# Substitutions in a nanobody against a HEPN domain protein

The target is a HEPN domain protein from the Patescibacteria group.

Target sequence: MTEKETRGAVKYWEITAKRDYDTMLGLFKIKRYPESLFFGHIVLEKTLKGLVVQETGEQAPFTHDLIRLAKLTKISLNKNELDLLKTISAFNIRARYPEQKLKLYKICTEKYTKDKLEKITKLYKSLCQNQKQ

Starting nanobody, numbered sequentially along the chain: QVQLQESGGGLVQPGGSLRLSCAASGFTISTTDMRWYRQAPGEEREFVAFIVSLLDTTNYADSVKGRFTISRDNGKNTLYLQMNSLKPEDTAVYFCVADLPGLTRSWGQGTQVTVSS

Computed backbone of the complex, before any changes:
């Protein structure tokens, strides 16, 4: 891609990730806890895709695999951050199936959800520090 | 029109305390991620603290952890930074910052904090 095309693609991912971040927090406020965590996955996916485009100068791969995306950015993540990505990926899969989604309503208490969202938010903001202007 | 007005800066001795205020208008502070940054003479702007909208989760730069506390009063639409155990290296202009939609950050004019004996 040209430099202009690369910057535009990065901006697309950054802007849409920020919109979904705001949605994630709004869903928490109205007590939609599994839905909030699902948007947490989307926020991190889009943020990582923007960083992949920034690193490679190429379109981000079509994938929901957060670990794969993180590796393509060449940003080092610690064990806690990697464990968070694995946990969030599991929510995305379980939310696709009605039976699993009903179980998520019971697991995702306010306390559980807030704990995960705090970690997601810290990782999101840390990843944003790697974004070039 | 978004505006951020800092106040509460001044001259204090090492070990002293100050509380900075940031009055916000044109948006609702309770639904906005808010930050404090500082800039010492000849230095780049440095992250100090943030508070996440709706979660109230806070985070601090290592240099200020345990000494500074970010908080807000949603009824007054005002952000605070309580600064305790101040050191000469805390001398800087302190900025209130709002993370607005569309990746826009709005910055206040800043308030000077000087820590000197």
């Amino acid at each position: 891609m040209t430099e202009k095309e690369t910057r535009g693609a990065v901006k697309y991912w950054e802007i849409t990730a920020k919109r979904d971040y705001d949605t994630m927090l709004g869903l928490f406020k109205i007590k939609r806890y599994p839905e909030s965590l699902f948007f947490g996955h989307i926020v991190l996916e889009k943020t990582l895709k923007g960083l992949v485009v920034q690193e490679t100068g190429e379109q981000a791969p079509f994938t929901h695999d957060l670990i794969r995306l993180a590796k393509l950015t060449k940003i080092s993540l610690n064990k806690n951050e990697l464990d968070l990505l694995k946990t969030i990926s599991a929510f995305n899969i379980r939310a696709r199936y009605p039976e699993q989604k009903l179980k998520l309503y019971k697991i995702c208490t306010e306390k559980y959800t807030k704990d995960k969202l705090e970690k997601i938010t810290k990782l999101y903001k840390s990843l944003c520090q790697n974004q070039k202007q | 029109q978004v505006q951020l007005q800092e106040s509460g800066g001044g001259l204090v001795q090492p070990g002293g305390s100050l509380r900075l205020s940031c009055a916000a208008s044109g948006f609702t502070i309770s639904t906005t991620d808010m930050r404090w940054y500082r800039q010492a003479p000849g230095e780049e702007r440095e992250f100090v603290a943030f508070i996440v909208s709706l979660l109230d989760t806070t985070n601090y730069a290592d240099s200020v952890k345990g000494r500074f506390t970010i908080s807000r009063d949603n009824g007054k639409n005002t952000l605070y930074l309580q600064m305790n155990s101040l050191k000469p290296e805390d001398t800087a202009v302190y900025f209130c910052v709002a993370d607005l939609p569309g990746l826009t950050r709005s910055w206040g004019q800043g308030t000077q904090v000087t820590v000197s004996s």

All structures and outcomes here are computed predictions, and none has been confirmed by experiment.

## Isoleucine in place of Pro101

Isoleucine in place of Pro101, in the binder's CDR3, is predicted to impair binding. The proline only grazes target Lys18, and the variant has no reliable pose. Proline may matter by restraining the loop's shape, and it stays.

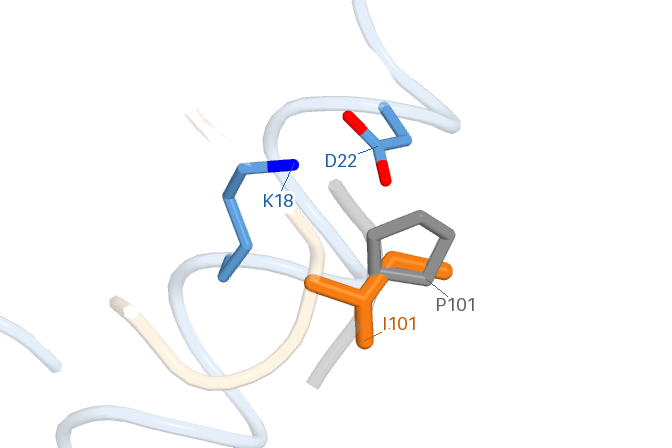
Isoleucine in place of Pro101 near target Lys18 and Asp22, with the old side chain gray, the new one orange and target residues blue. Only one of the repeated predictions is pictured each time, with dashes for its possible hydrogen bonds; only those that persist from model to model count as bonds in the text.

## Asparagine in place of Thr58

Asparagine in place of Thr58, in CDR2, leaves predicted affinity about the same. Neither residue makes steady contact with the target, which probably explains the tolerance. The starting sequence remains the working design.

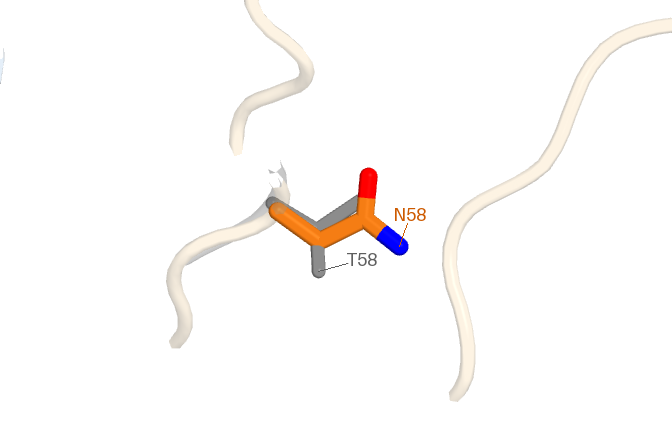
Asparagine in place of Thr58, with no target residue close enough to draw.

## Methionine in place of Leu55

With methionine in place of Leu55, in CDR2, predicted affinity decreases. The leucine rests against target Leu25, Phe28 and Leu117, with a backbone hydrogen bond to Lys114. The variant cannot be placed with confidence, but flexible methionine may fit this hydrophobic patch less well than a branched side chain. Leucine is retained.

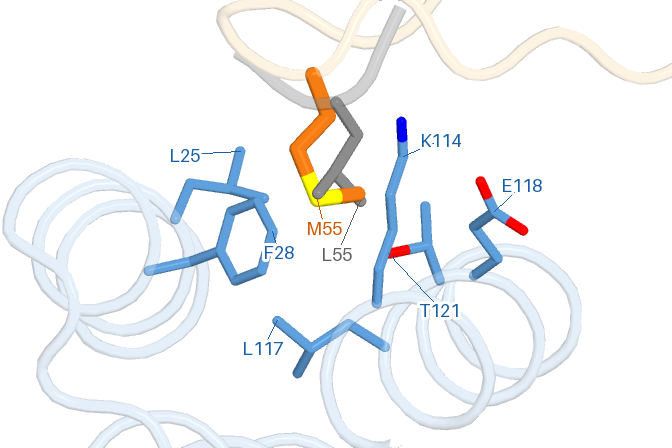
Methionine in place of Leu55 near target Leu25, Phe28, Lys114 and Leu117.

## Threonine in place of Val52, methionine in place of Leu54

Threonine in place of Val52 together with methionine in place of Leu54 gives a large predicted loss and is dropped. Both original CDR2 residues touch target Leu25, with the valine also reaching Thr121 and the leucine Lys29. No dependable pose emerges. Disturbed hydrophobic packing is plausible, although neither substitution can be singled out.

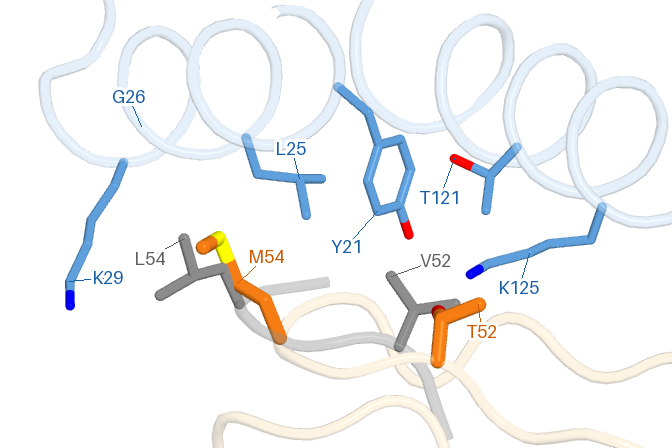
Threonine in place of Val52 and methionine in place of Leu54 near target Leu25, Lys29 and Thr121.

## Threonine in place of Val52, valine in place of Thr57

Threonine in place of Val52, now with valine in place of Thr57, comes out behind in the prediction and is also dropped. The pose is uncertain. One substitution would bring a hydroxyl near target Leu25, while the other removes the hydroxyl that hydrogen-bonds to target Glu118. Either could be responsible.

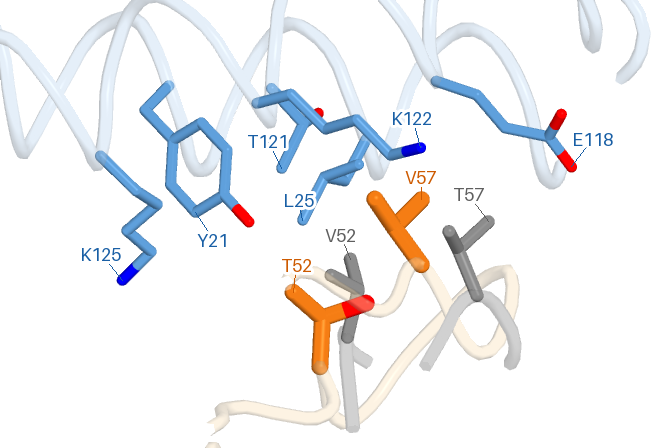
Threonine in place of Val52 and valine in place of Thr57 near target Leu25, Glu118 and Thr121.

## Isoleucine in place of Leu54

Isoleucine in place of Leu54 is predicted to improve binding and enters the working design. Both isomers lie against target Leu25 and Lys29, so the contacts alone do not explain the gain. Branching closer to the backbone may suit this surface better.

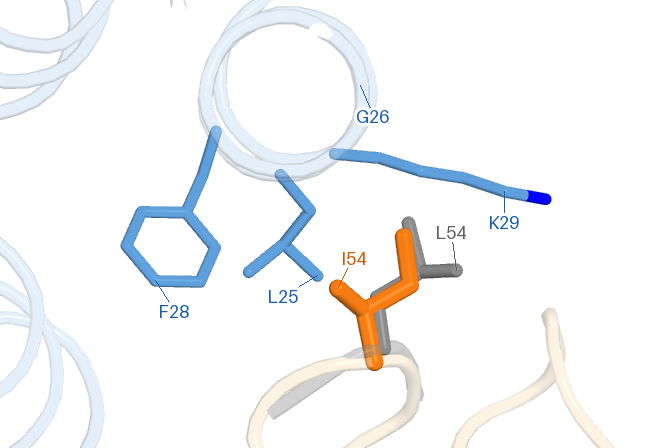
Isoleucine in place of Leu54 near target Leu25 and Lys29.

## Asparagine in place of Leu55, glutamine in place of Leu103

Asparagine in place of Leu55 plus glutamine in place of Leu103 is predicted to be severely damaging. In the working design, binder Leu55 covers target Leu25, Phe28, Leu117 and Glu118, while Leu103 in CDR3 meets target Glu14, Ile15 and Lys18. The variant lacks a trustworthy pose. Polar amides probably replace this packing poorly, though their separate effects are unknown, and both leucines stay.

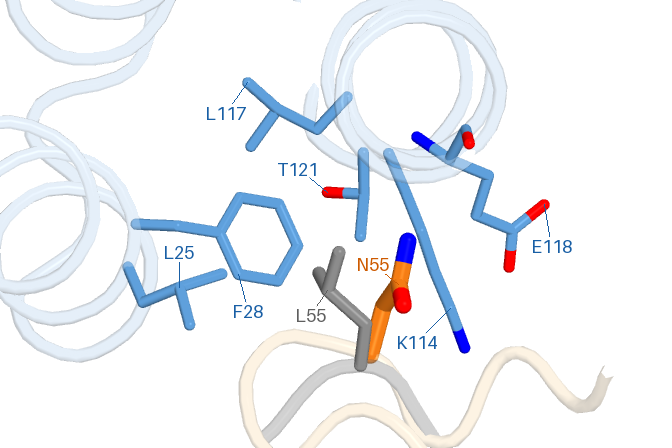
Asparagine in place of Leu55, overlaid on the earlier design's pose, near target Leu25, Phe28 and Leu117.

## Glutamate in place of Ile54

Predicted affinity decreases sharply with glutamate in place of Ile54. The isoleucine contacts target Leu25 and Lys29, whereas the variant's placement is unresolved. Glutamate could in principle pair with the lysine, but a charge beside the leucine may cost more. Isoleucine is kept.

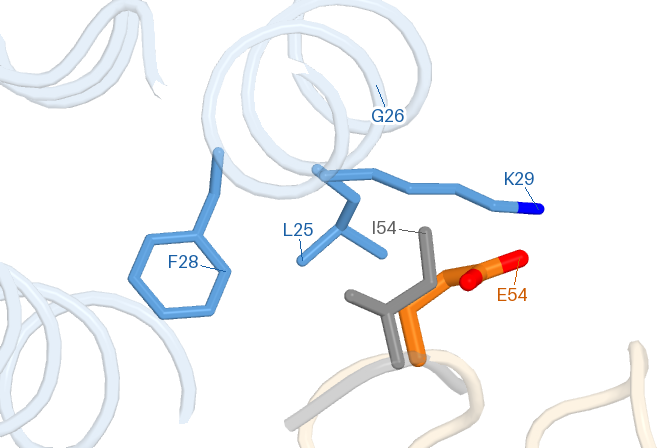
Glutamate in place of Ile54 near target Leu25, Phe28 and Lys29.

## Isoleucine in place of Val52

Isoleucine in place of Val52 is predicted to be tolerated, without a clear gain. It keeps valine's contacts with target Leu25 and Thr121, while binder Leu55 loses its packing against target Glu118. The site seems to accept an extra carbon without benefiting, and valine stays.

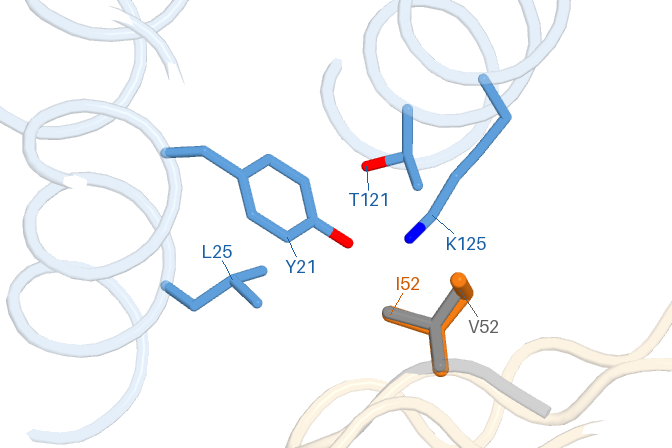
Isoleucine in place of Val52 near target Leu25 and Thr121.

## Tyrosine in place of Arg35

Tyrosine in place of Arg35, in CDR1, brings a predicted gain and is carried forward. Arginine holds a positive charge close to target Lys125, whereas tyrosine forms a hydrogen bond with that lysine. Exchanging repulsion for a favorable polar contact is the likely reason. Binder Leu103 also picks up target Lys11.

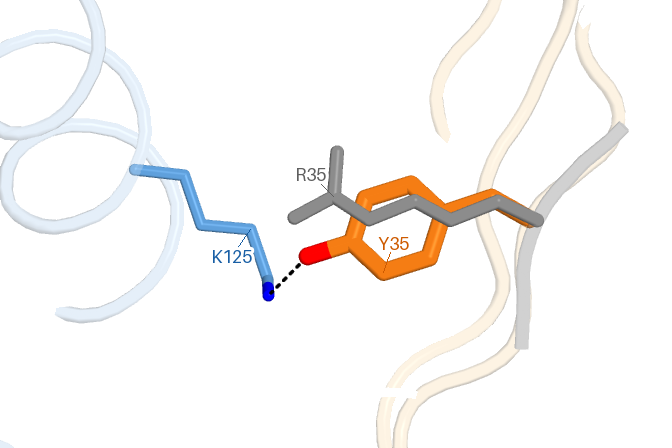
Tyrosine in place of Arg35 near target Lys125.

## Aspartate in place of Ser53

Aspartate in place of Ser53, in CDR2, is predicted to be damaging and is not kept. Serine just brushes target Leu25, while aspartate packs against it and forms a salt bridge with target Lys29. Binder Tyr35 also gains packing against target Lys125. However, binder Val52 and Ile54 both lose target Leu25, and binder Leu103 loses target Lys11. The new salt bridge apparently cannot repay the lost packing.

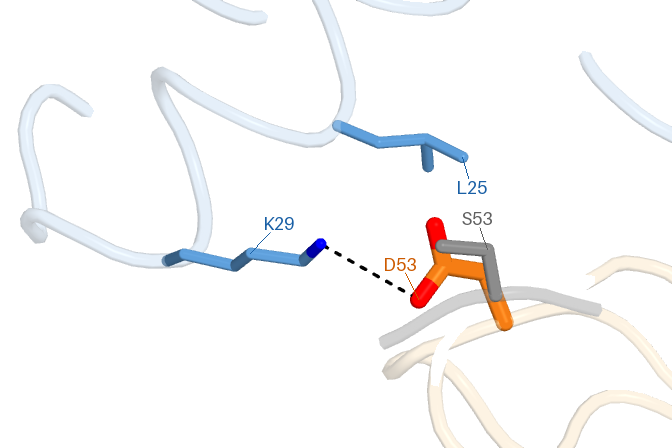
Aspartate in place of Ser53 near target Leu25 and Lys29.

## Tyrosine in place of Thr31

Tyrosine in place of Thr31, in CDR1, comes out about level in the prediction. Threonine hardly reaches target Lys29, whereas tyrosine lies against it and hydrogen-bonds to it. Binder Leu103 meanwhile loses target Lys11, so the changes may offset each other. The working design keeps threonine.

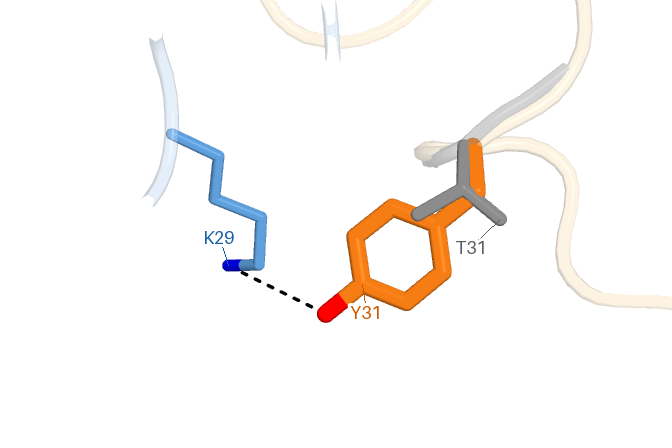
Tyrosine in place of Thr31 near target Lys29.

## Valine in place of Asp99

Valine in place of Asp99, in CDR3, is predicted to impair binding greatly. The aspartate forms a salt bridge with target Lys125 in the starting design, but in the working design it only skims Lys18 and Lys125. Valine retains a marginal contact with Lys18. Such slight contacts do not explain the loss, though a negative charge near two lysines may help at a distance. Aspartate stays.

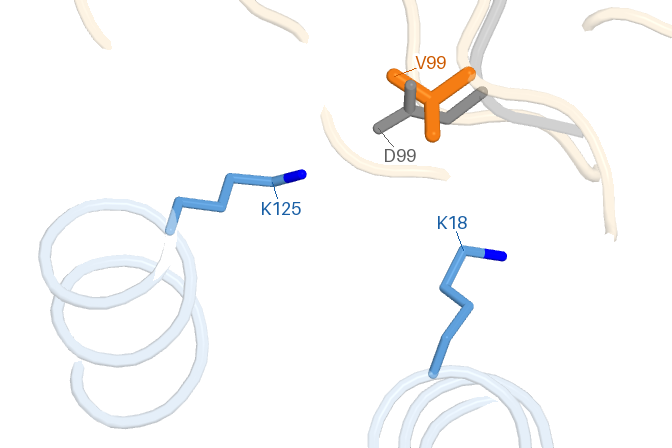
Valine in place of Asp99 near target Lys18 and Lys125.

## Glutamate in place of Ile54, with Tyr35 present

Glutamate in place of Ile54, now in the working design containing Tyr35, gives a predicted loss and is discarded. This time a pose is available: glutamate touches target Leu25 and Lys29 as isoleucine does, without forming a salt bridge, and binder Leu103 loses target Lys11. Both glutamate designs suggest that position 54 prefers a nonpolar side chain.

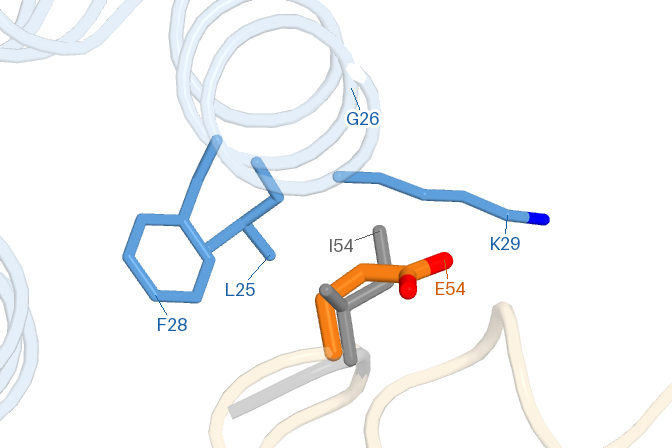
Glutamate in place of Ile54 near target Leu25 and Lys29.

## Tryptophan in place of Phe50

With tryptophan in place of Phe50, in CDR2, predicted affinity increases. Phenylalanine packs only against target Lys125, while tryptophan spans Thr121, Lys122 and Lys125. The broader ring probably covers more of the helix, including the lysines' hydrocarbon stems. Although binder Leu103 loses target Lys11, tryptophan joins the working design.

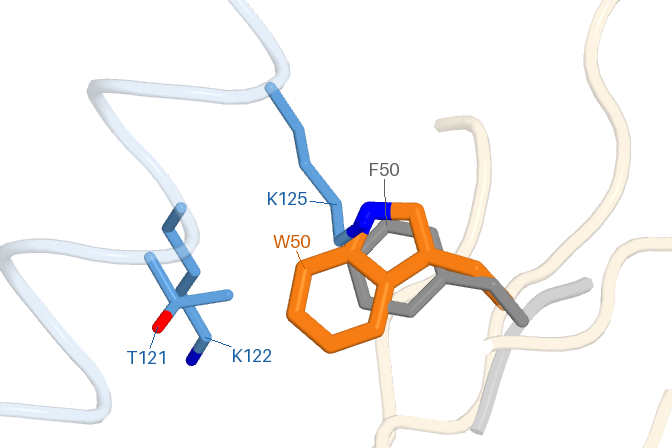
Tryptophan in place of Phe50 near target Thr121, Lys122 and Lys125.

## Isoleucine in place of Leu55, glycine in place of Leu100

Isoleucine in place of Leu55 combined with glycine in place of Leu100 is predicted to be advantageous, and both are adopted. Position 55 keeps target Leu25, Phe28 and Leu117, adds Glu118 and gives up the backbone hydrogen bond to Lys114. Position 100, in CDR3, scarcely meets target Lys18 before or after, and binder Leu103 regains target Lys11. Better packing or altered loop flexibility could contribute, but the two substitutions cannot be separated.

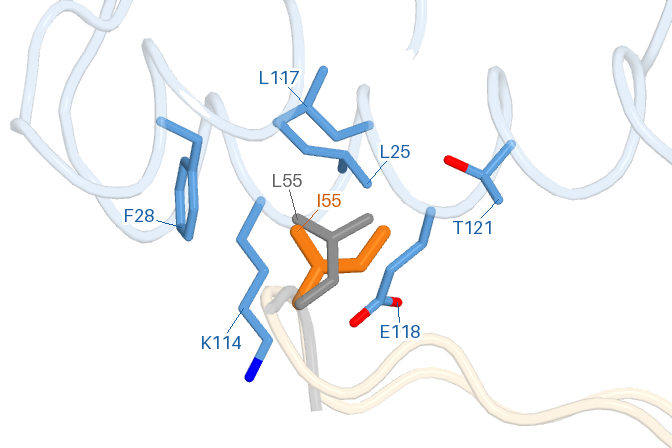
Isoleucine in place of Leu55 near target Leu25, Phe28, Leu117 and Glu118.

## Threonine in place of Asp33

Threonine in place of Asp33, in CDR1, comes out far behind in the prediction. Aspartate packs against target Tyr21, hydrogen-bonds to it and forms a salt bridge with Lys125. Neutral threonine merely rests on that lysine, while binder Ile54 loses target Leu25 and binder Leu103 loses target Lys11. The carboxylate appears to anchor this region and is retained.

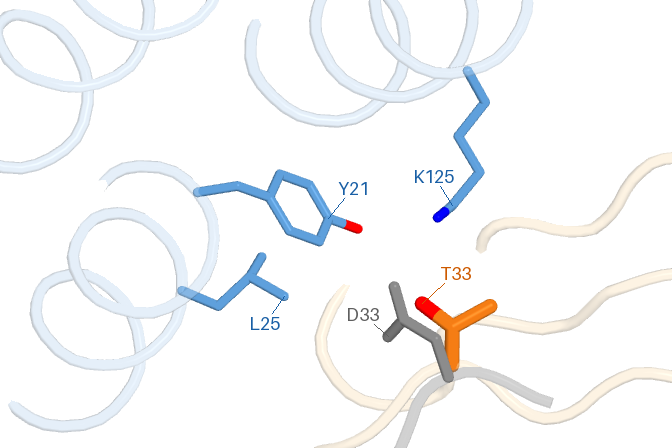
Threonine in place of Asp33 near target Tyr21, Leu25 and Lys125.

## The final design

The best design carries Tyr35, Trp50, Ile54, Ile55 and Gly100. It comes out far ahead of the start in the prediction, with a confidently modelled interface.

Final sequence: QVQLQESGGGLVQPGGSLRLSCAASGFTISTTDMYWYRQAPGEEREFVAWIVSIIDTTNYADSVKGRFTISRDNGKNTLYLQMNSLKPEDTAVYFCVADGPGLTRSWGQGTQVTVSS

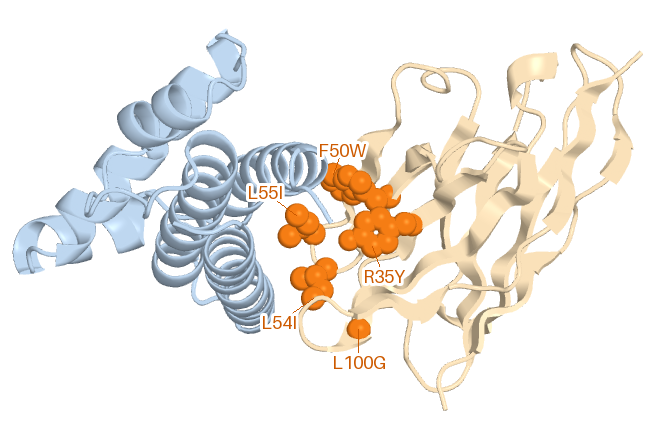
The final complex, with the target pale blue, the binder pale orange and side chains that differ from the start as orange spheres.

## What this target wants from a binder

The predictions favor branched hydrophobic side chains around target Leu25, Phe28 and Leu117: valine or isoleucine at binder position 52, isoleucine at 54, and isoleucine or leucine at 55. Binder Leu103 supplies further packing around target Ile15, and binder Thr57 a hydrogen bond to target Glu118, although neither is tested alone.

Around target Lys125, the predictions favor a binder with aspartate at 33 and 99, a neutral hydrogen-bonding tyrosine at 35 and a broad aromatic ring at 50.

They argue against positive charge at binder position 35, acidic residues at 53 or 54, methionine at 55 and isoleucine at 101. A new polar contact is not expected to help if it displaces the packing on target Leu25.